Mutating an antibody Fv against a HicB-like antitoxin

The target is a bacterial protein containing a HicB-like antitoxin domain, and the sequence used may cover only part of it: MKKGLNKLSYTVVFAAAEEGGYTATVPALPGCISEGDTFEQAKKNIAEAIGLYLEVTKPKDRASGLADFVIAPVSVSA

The starting antibody Fv: VH: EVQLVESGGGLVQPGGSLRLSCAASGFTIDDRWVHWVRKAPGKGLEWVARINTSSGFTRYADSVKGRFTISADTSKNTAYLQMNSLRAEDTAVYYCSRGMPVNAFAFEYWGQGTLVTVSS VL: DIQMTQSPSSLSASVGDRVTITCRASQDIDGFLAWYQEKPGKAPKLLIYSAFILQSGVPSRFSGSRSGTDFTLTISSLQPEDFATYYCQQSQGYPLTFGQGTKVEIK

Folding the sequences together gives this model.
């Protein structure tokens, strides 16, 4: 029997690494991190990491207030 | 059942070379992060190098860049650290370790270590 | 590079004591911190990752917590097998860096 029929979506931040590739972090899941040498590899790896993180943590261990946030440019005069 | 076994340490003069091996069993190193970490006498732990075995991409601590090369042979389930231009400050026990799936930068399994002594 | 500063560098305690060890990061590392136990002649053993998640097989007397860039390892009731050196390690990015260690000795 397949685990969990519900699909969950987590916002993932991909940051380009200095020597190439991406580091992937999950704001709603403190301490969940992975990397990949391409965007697609990093995406695959963080999906696996999220699944395992959810198996070893409880909802109380997760950042409840980070599910809603906005990323937007802000112009400033310097 | 997961094991990492380091070998290839020994005594070498400054400027010399050694190749360390990290043989894995109980898992395949394919599509994994393998790291080297060292502990010098009377000092703490220092991360040295990492390879992603699926892509072959490597990263190094500044103290060893240009002198050390990390590699992997997935057909032998073994990672390597080629150490060239060795210096006295490279004297340490060298551990290999595996990054965790949940946190790629944390070290879940460690070998027993192999001692490298650089002395004239 | 992210520097990890542990305190104290050593402490003496008795079996049954509550022991706390702190680790401060030189910049924000979110919850990307691991704790290791090292005994003489043995490789380090992972205790806690992601600041608070207990590694499988580690006794529940060990716990981790975070306040900003300050991280704490707590042993709620020290046992004879817990006399060892403890290291923190930031797991946010390269170069991966460790604290200098805290030696827990028998009083």
């Amino acid at each position: 029997m397949k685990k969990g029929l519900n699909k969950l979506s987590y916002t993932v931040v991909f940051a380009a690494a200095e020597e190439g590739g991406y580091t992937a972090t999950v704001p709603a899941l403190p301490g969940c991190i992975s990397e990949g040498d391409t965007f697609e590899q990093a995406k695959k790896n963080i999906a696996e990491a999220i699944g395992l993180y959810l198996e070893v943590t409880k909802p109380k261990d997760r950042a409840s207030g980070l599910a809603d946030f906005v990323i937007a440019p802000v112009s400033v005069s310097a | 059942e997961v094991q990492l076994v380091e070998s290839g340490g020994g005594l070498v003069q400054p400027g010399g070379s050694l190749r360390l091996s990290c043989a894995a069993s109980g898992f395949t190193i394919d599509d994994r992060w393998v790291h080297w970490v060292r502990k010098a006498p009377g000092k703490g732990l220092e991360w040295v190098a990492r390879i992603n075995t699926s892509s072959g991409f490597t990263r190094y601590a500044d103290s060893v860049k240009g002198r050390f090369t990390i590699s992997a042979d997935t057909s032998k389930n073994t990672a390597y650290l080629q150490m060239n231009s060795l210096r006295a400050e490279d004297t340490a026990v060298y551990y290999c370790s595996r990054g965790m799936p949940v946190n790629a930068f944390a070290f879940e399994y460690w070998g027993q270590g192999t001692l490298v002594t650089v002395s004239s | 590079d992210i520097q990890m500063t542990q305190s104290p560098s050593s402490l003496s305690a008795s079996v049954g004591d509550r022991v706390t060890i702190t680790c401060r990061a030189s910049q924000d590392i979110d919850g990307f911190l691991a704790w290791y136990q090292e005994k003489p002649g043995k490789a380090p053993k992972l205790l806690i990752y992601s600041a608070f998640i207990l590694q499988s097989g580690v006794p529940s007397r060990f716990s981790g917590s975070r306040s900003g860039t300050d991280f704490t390892l707590t042993i709620s009731s020290l046992q004879p097998e817990d006399f060892a050196t403890y290291y923190c390690q930031q797991s946010q990015g390269y170069p991966l860096t460790f604290g200098q260690g805290t030696k827990v000795e028998i009083k």

The site spans a strand surface that includes target Thr23, Thr25 and Ile33 to Gly36, loops bearing Glu19, Pro30, Gly31 and Asp37, and a helical face that includes Gln41, Glu48, Leu52 and Tyr53. The starting Fv has no reliable placement on the target. All structures and binding outcomes here are computed, not measured. Binder residues are marked VH or VL, and numbering runs sequentially along each chain, without an antibody scheme. The parent sequence is the best design so far.

Round 1. Would swapping the parent sequence for the VL p.Ser91Ala variant improve our hit? Prediction: no, it is a lateral change. Without the hydroxyl, this CDR-L3 residue only grazes target Ile33, probably too little contact to matter. We keep serine.

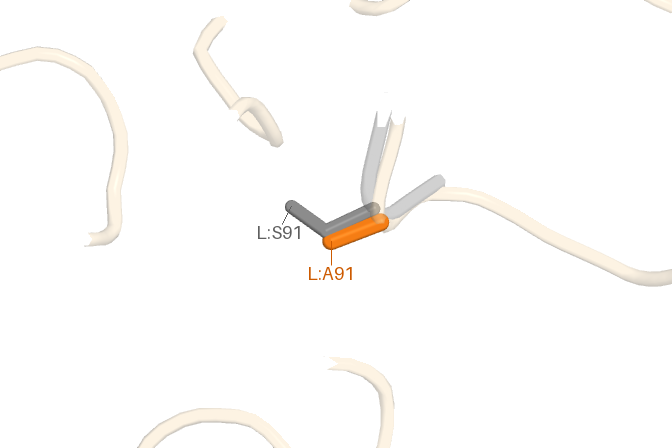
VL p.Ser91Ala, with the old side chain gray and the new one orange; target residues, blue in other close-ups, are too distant to appear. Here and below, any dashes link polar atoms that lie close in one sampled model; the text goes by what most predictions agree on, which may be fewer bonds.

Round 2. If we make VL p.Gln92Asp, do we lose affinity? Prediction: yes, affinity falls. The mutation shortens a CDR-L3 side chain and adds a negative charge. Neither version docks reliably, so contacts cannot explain the loss. Glutamine stays.

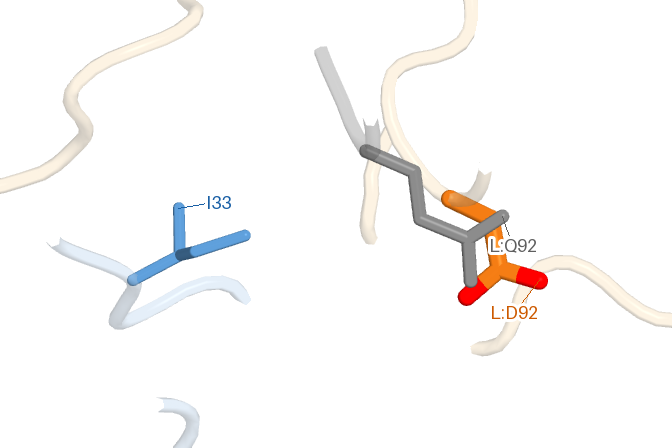
VL p.Gln92Asp beside target Ile33.

Round 3. Claim: the VH p.Asn52Asp variant and the parent sequence bind about equally. True or false? Prediction: false; the variant binds worse. This CDR-H2 residue keeps its shape but turns acidic. Repulsion from the site's acidic residues is plausible, though only a guess while neither design has a settled position. We discard it.

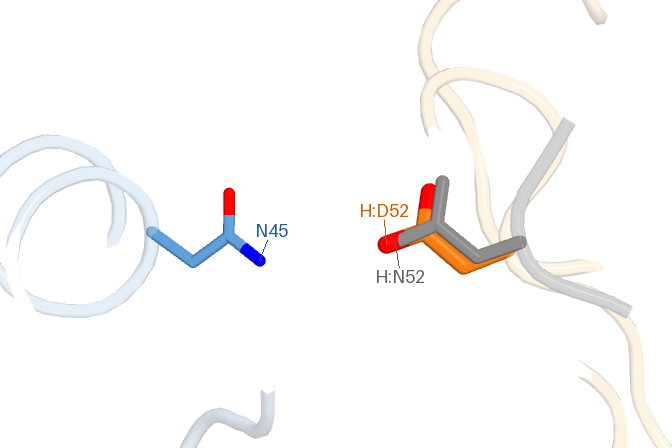
VH p.Asn52Asp near target Asn45, with the old binder laid onto the new pose.

Round 4. Would VL p.Tyr49Asp give us a better hit? Prediction: no, a setback. A framework aromatic ring gives way to a small carboxylate. With placement uncertain before and after, we cannot point to a lost contact. Tyrosine remains.

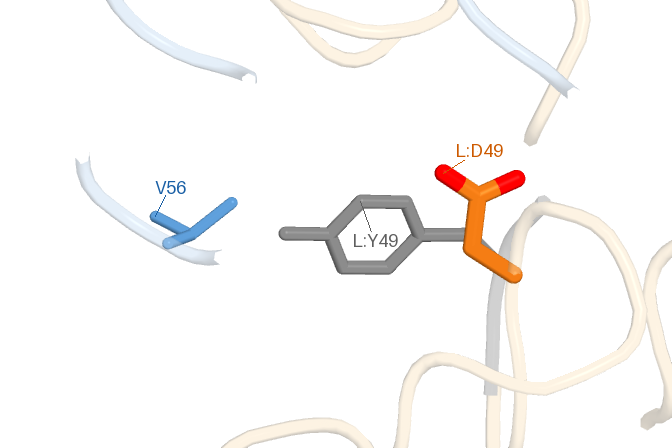
VL p.Tyr49Asp with target Val56.

Round 5. Do we lose affinity with VH p.Thr58Ala + VL p.Ser91Arg? Prediction: no, affinity is kept. Trimming a CDR-H2 side chain while adding a long, positive one in CDR-L3 still leaves the Fv without a dependable binding mode. Neither mutation is carried forward.

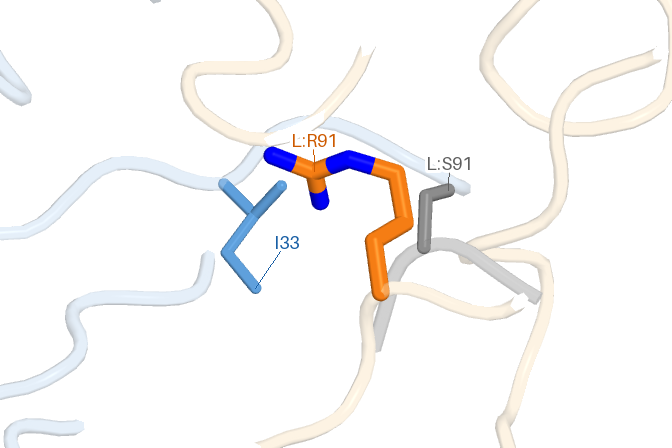
VL p.Ser91Arg with target Ile33.

Round 6. True or false: the VL p.Gly31Trp variant binds about as well as the parent sequence? Prediction: false; it binds far better. Glycine offers no side chain at this CDR-L1 position, whereas tryptophan rests against target Pro30, and the Fv now has a credible placement. Aromatic faces pair well with proline rings, so this contact may anchor the complex. The variant becomes the parent sequence.

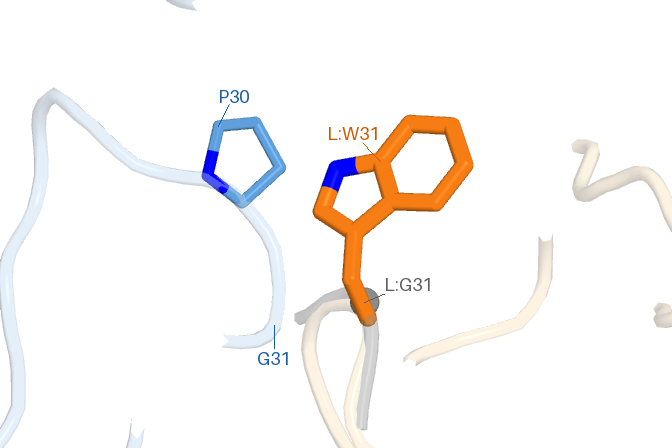
VL p.Gly31Trp with target Pro30 and Gly31.

Round 7. Would moving to VL p.Phe32Tyr improve our hit? Prediction: no, it is a sideways step. Either CDR-L1 ring lies against target Thr25, Gly31 and Ile33, so the hydroxyl seems to add little. A salt bridge appears elsewhere, between VH Arg32 and target Glu48, without a net benefit. We keep phenylalanine.

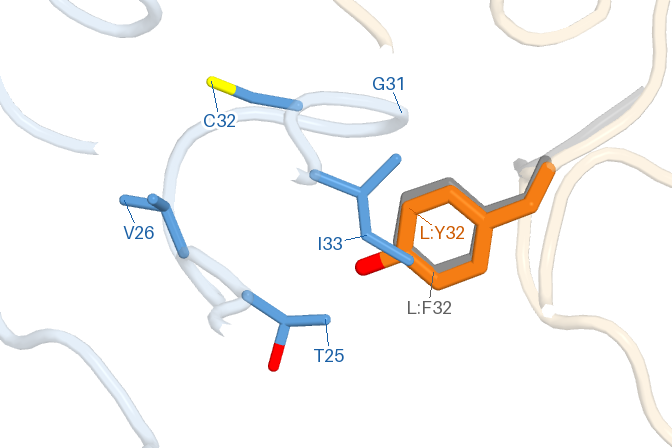
VL p.Phe32Tyr among target Thr25, Val26 and Gly31 to Ile33.

Round 8. If we make VH p.Arg50Tyr, does affinity suffer? Prediction: yes, it falls steeply. This CDR-H2 arginine forms salt bridges with target Glu35 and Asp37. Neutral tyrosine cannot replace them, and the Fv loses its defined placement. Positive charge appears important here, and arginine stays.

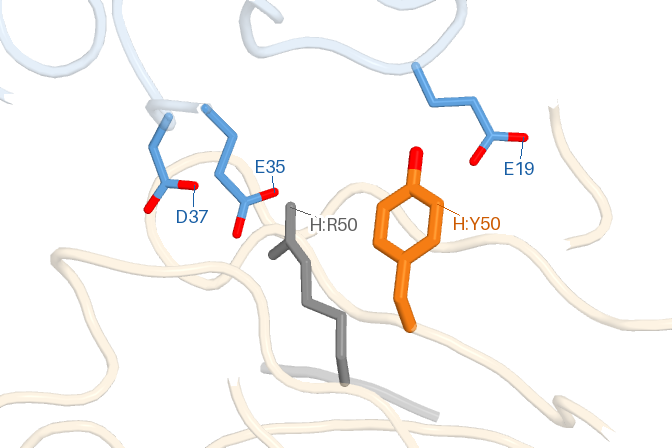
VH p.Arg50Tyr with target Glu19, Glu35 and Asp37.

Round 9. Claim: VH p.Trp33Phe leaves binding about the same. True or false? Prediction: false; the variant binds better. In CDR-H1, tryptophan hydrogen-bonds to target Glu35 and presses against Glu35 and Asn45. Phenylalanine retains only the packing against Glu35, and VH Phe105 also loses touch with target Thr23. The contacts do not explain the gain, although a smaller ring might fit more easily. We adopt the mutation.

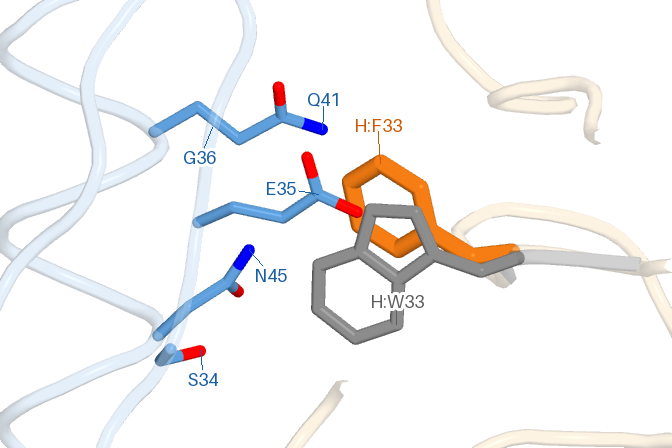
VH p.Trp33Phe with target Ser34 to Gly36, Gln41 and Asn45.

Round 10. Would trading the parent sequence for the VH p.Pro101Ile variant improve our hit? Prediction: yes, an improvement. The CDR-H3 proline meets only target Leu52, while isoleucine also reaches Glu48 and Ala49. Its branched hydrocarbon probably covers the helix better, and freeing the backbone from proline may contribute. Isoleucine joins the parent sequence.

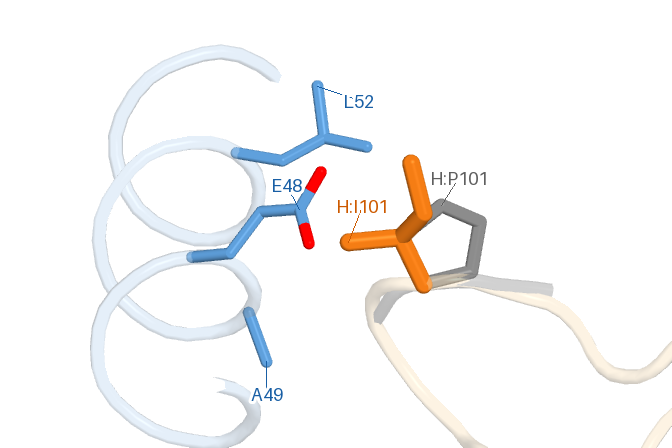
VH p.Pro101Ile with target Glu48, Ala49 and Leu52.

Round 11. Does VL p.Ser91Ala + VL p.Gln92Phe cost us affinity? Prediction: no, affinity holds. These CDR-L3 positions merely brush target Ile33 before and after, and VL position 92 gives up a faint contact with target Thr23. VL Phe32 gains packing against target Cys32, but the added hydrophobic side chains seem too peripheral to help. We keep neither.

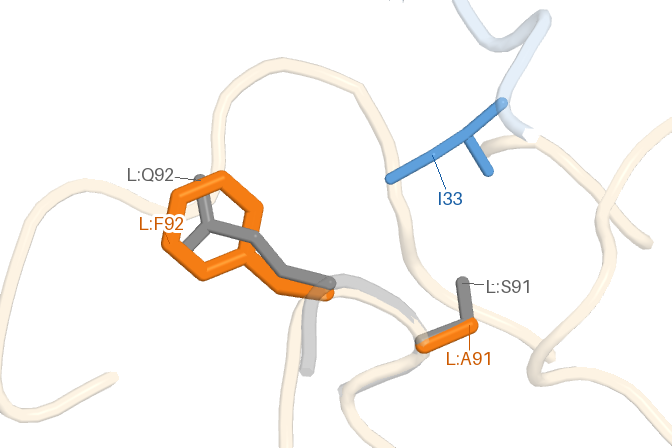
VL p.Ser91Ala + VL p.Gln92Phe beside target Ile33.

Round 12. True or false: the VH p.Phe57Trp variant and the parent sequence bind about equally? Prediction: true. Phenylalanine in CDR-H2 leans on target Asp37, and the larger indole extends that contact to Gly20. The extra reach apparently earns little, so the parent sequence is unchanged.

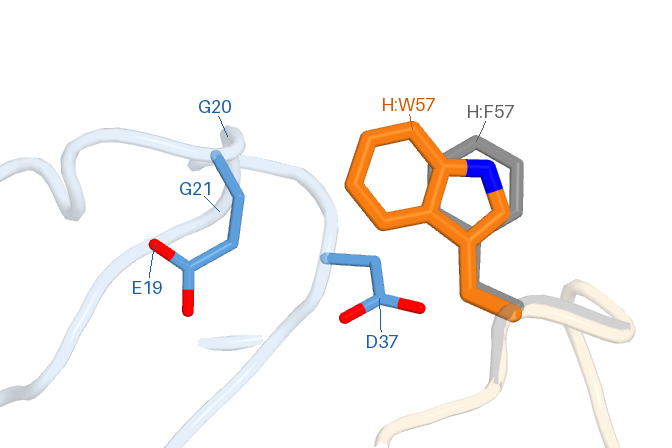
VH p.Phe57Trp with target Glu19 to Gly21 and Asp37.

Round 13. Would VH p.Phe33Trp + VL p.Tyr49Lys improve our hit? Prediction: no, a large setback. In the parent sequence, VH Phe33 lies against target Glu35 and framework VL Tyr49 skims target Val56; the variant cannot be placed reliably. Undoing round 9 probably contributes, but the lysine is not tested alone, so we cannot divide the blame. Both mutations are dropped.

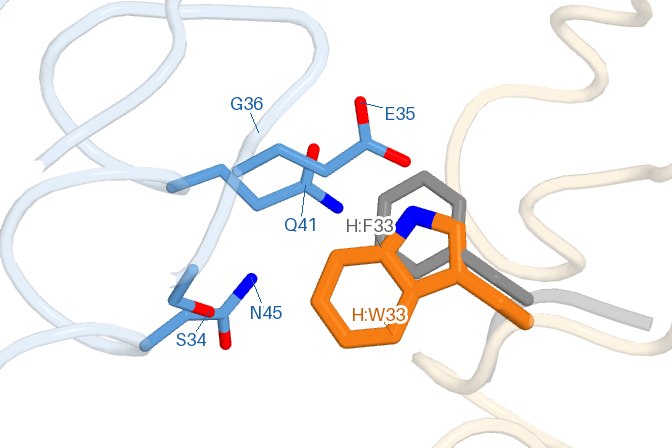
VH p.Phe33Trp with target Ser34 to Gly36, Gln41 and Asn45.

Round 14. If we make VH p.Ala104Val, do we lose affinity? Prediction: no, it is about the same. This CDR-H3 residue keeps its backbone hydrogen bond to the backbone of target Ile33 and its packing against Ser34, while valine adds contact with Glu35. The main chain may matter most here, and either residue supplies it. Alanine stays.

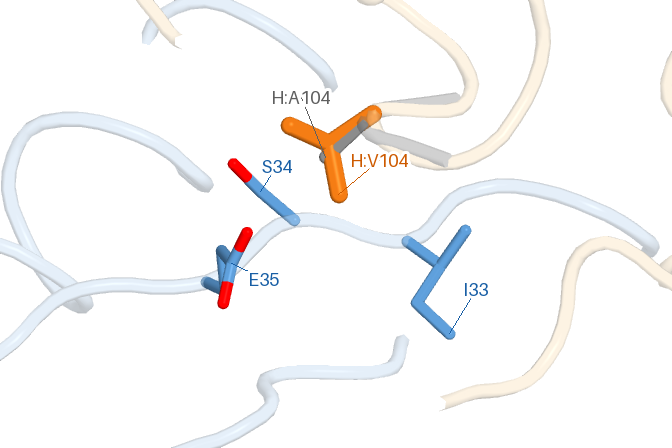
VH p.Ala104Val along target Ile33, Ser34 and Glu35.

Round 15. Claim: the VL p.Ser50Pro variant matches the parent sequence in binding. True or false? Prediction: false; it binds far worse. The CDR-L2 serine sits against target Gly31 and hydrogen-bonds to its backbone. Proline touches target Pro30 and Gly31 but cannot donate that bond. Elsewhere, VL Tyr49 picks up packing and a backbone hydrogen bond at target Gly31, and VH Arg32 pairs with target Glu48. However, VH Ala104 loses its packing against target Ser34, as does VL Ile53 against target Tyr53. The rigid ring may disturb the wider fit, and we retain serine.

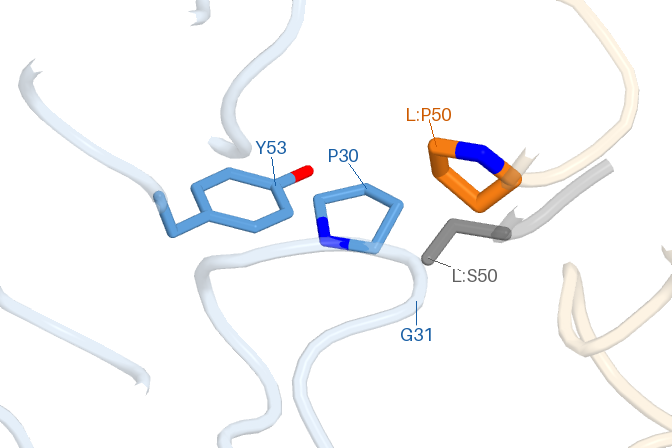
VL p.Ser50Pro with target Pro30, Gly31 and Tyr53.

Round 16. Would switching to VH p.Asn52Gln + VH p.Phe57Trp improve our hit? Prediction: yes, an improvement. In CDR-H2, asparagine hydrogen-bonds to target Asp37 and Gln41 and rests against Asp37; the longer glutamine bonds to the side chain and backbone of Asp37. Where phenylalanine meets only target Asp37, tryptophan also covers Gly21, Glu35 and Gly36. VH Asp31 gains a hydrogen bond to target Gln41, and VH Arg32 a salt bridge to target Glu48. In exchange, VH Arg50 loses its bridge to target Asp37, and VH Arg59 its bond to the target Gly20 backbone. Since tryptophan alone is neutral in round 12, glutamine seems to make the difference, by itself or by helping the indole settle. Both are carried forward.

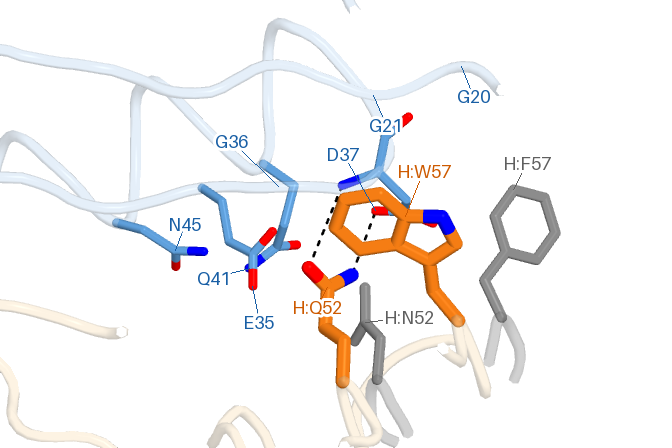
VH p.Asn52Gln + VH p.Phe57Trp with target Gly20, Gly21, Glu35 to Asp37, Gln41 and Asn45.

Round 17. Does VH p.Ala104Val lose affinity on this new parent sequence? Prediction: no, affinity is kept. As before, the main-chain bond to target Ile33 and the contact with Ser34 persist, and valine reaches Glu35. VH Gln52 also settles against target Asp37, yet the added contact brings no clear advantage. We keep alanine.

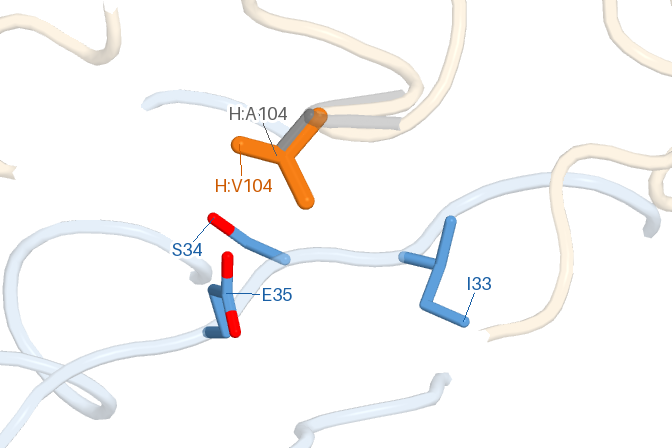
VH p.Ala104Val beside target Ile33 to Glu35.

The best design comes from round 16 and is predicted to bind far better than the start, with a confidently modelled interface. It carries VH p.Trp33Phe + VH p.Asn52Gln + VH p.Phe57Trp + VH p.Pro101Ile + VL p.Gly31Trp.

Its sequence: VH: EVQLVESGGGLVQPGGSLRLSCAASGFTIDDRFVHWVRKAPGKGLEWVARIQTSSGWTRYADSVKGRFTISADTSKNTAYLQMNSLRAEDTAVYYCSRGMIVNAFAFEYWGQGTLVTVSS VL: DIQMTQSPSSLSASVGDRVTITCRASQDIDWFLAWYQEKPGKAPKLLIYSAFILQSGVPSRFSGSRSGTDFTLTISSLQPEDFATYYCQQSQGYPLTFGQGTKVEIK

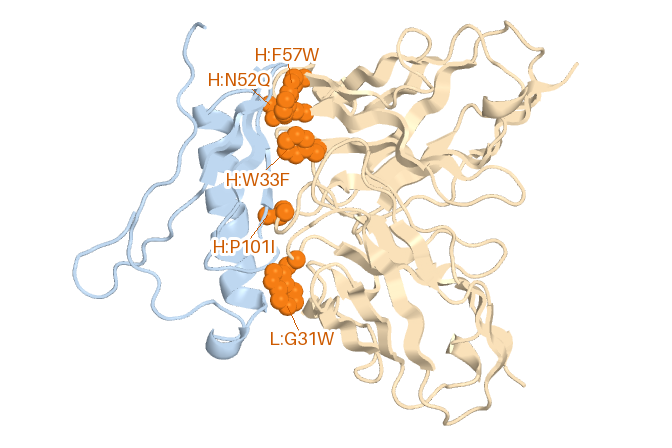
The final complex, with the target pale blue, the binder pale orange and side chains that differ from the start as orange spheres.

So what does this target want from a binder? Around its Pro30 and Gly31 loop, the predictions favor tryptophan at VL 31, a small hydrogen-bonding serine at VL 50, and either phenylalanine or tyrosine at VL 32. Against its helix at Leu52, they favor a branched hydrophobic residue, isoleucine, at VH 101. VH Val102 and Ala104 pair backbone to backbone with target Ile33, and extra bulk at VH 104 adds little.

For the target's acidic Glu35 and Asp37, the predictions favor positive arginine at VH 50, phenylalanine over tryptophan at VH 33, and a neutral amide, glutamine, at VH 52 together with tryptophan at VH 57. Modelled salt bridges also join VH Asp31, Arg32 and Arg59 to target Lys44, Glu48 and Glu19 respectively, though no round mutates those positions.

The predictions argue against tyrosine at VH 50, proline at VL 50, and tryptophan at VH 33 combined with lysine at VL 49. At least in the starting Fv, they also disfavor aspartate at VH 52, VL 49 and VL 92.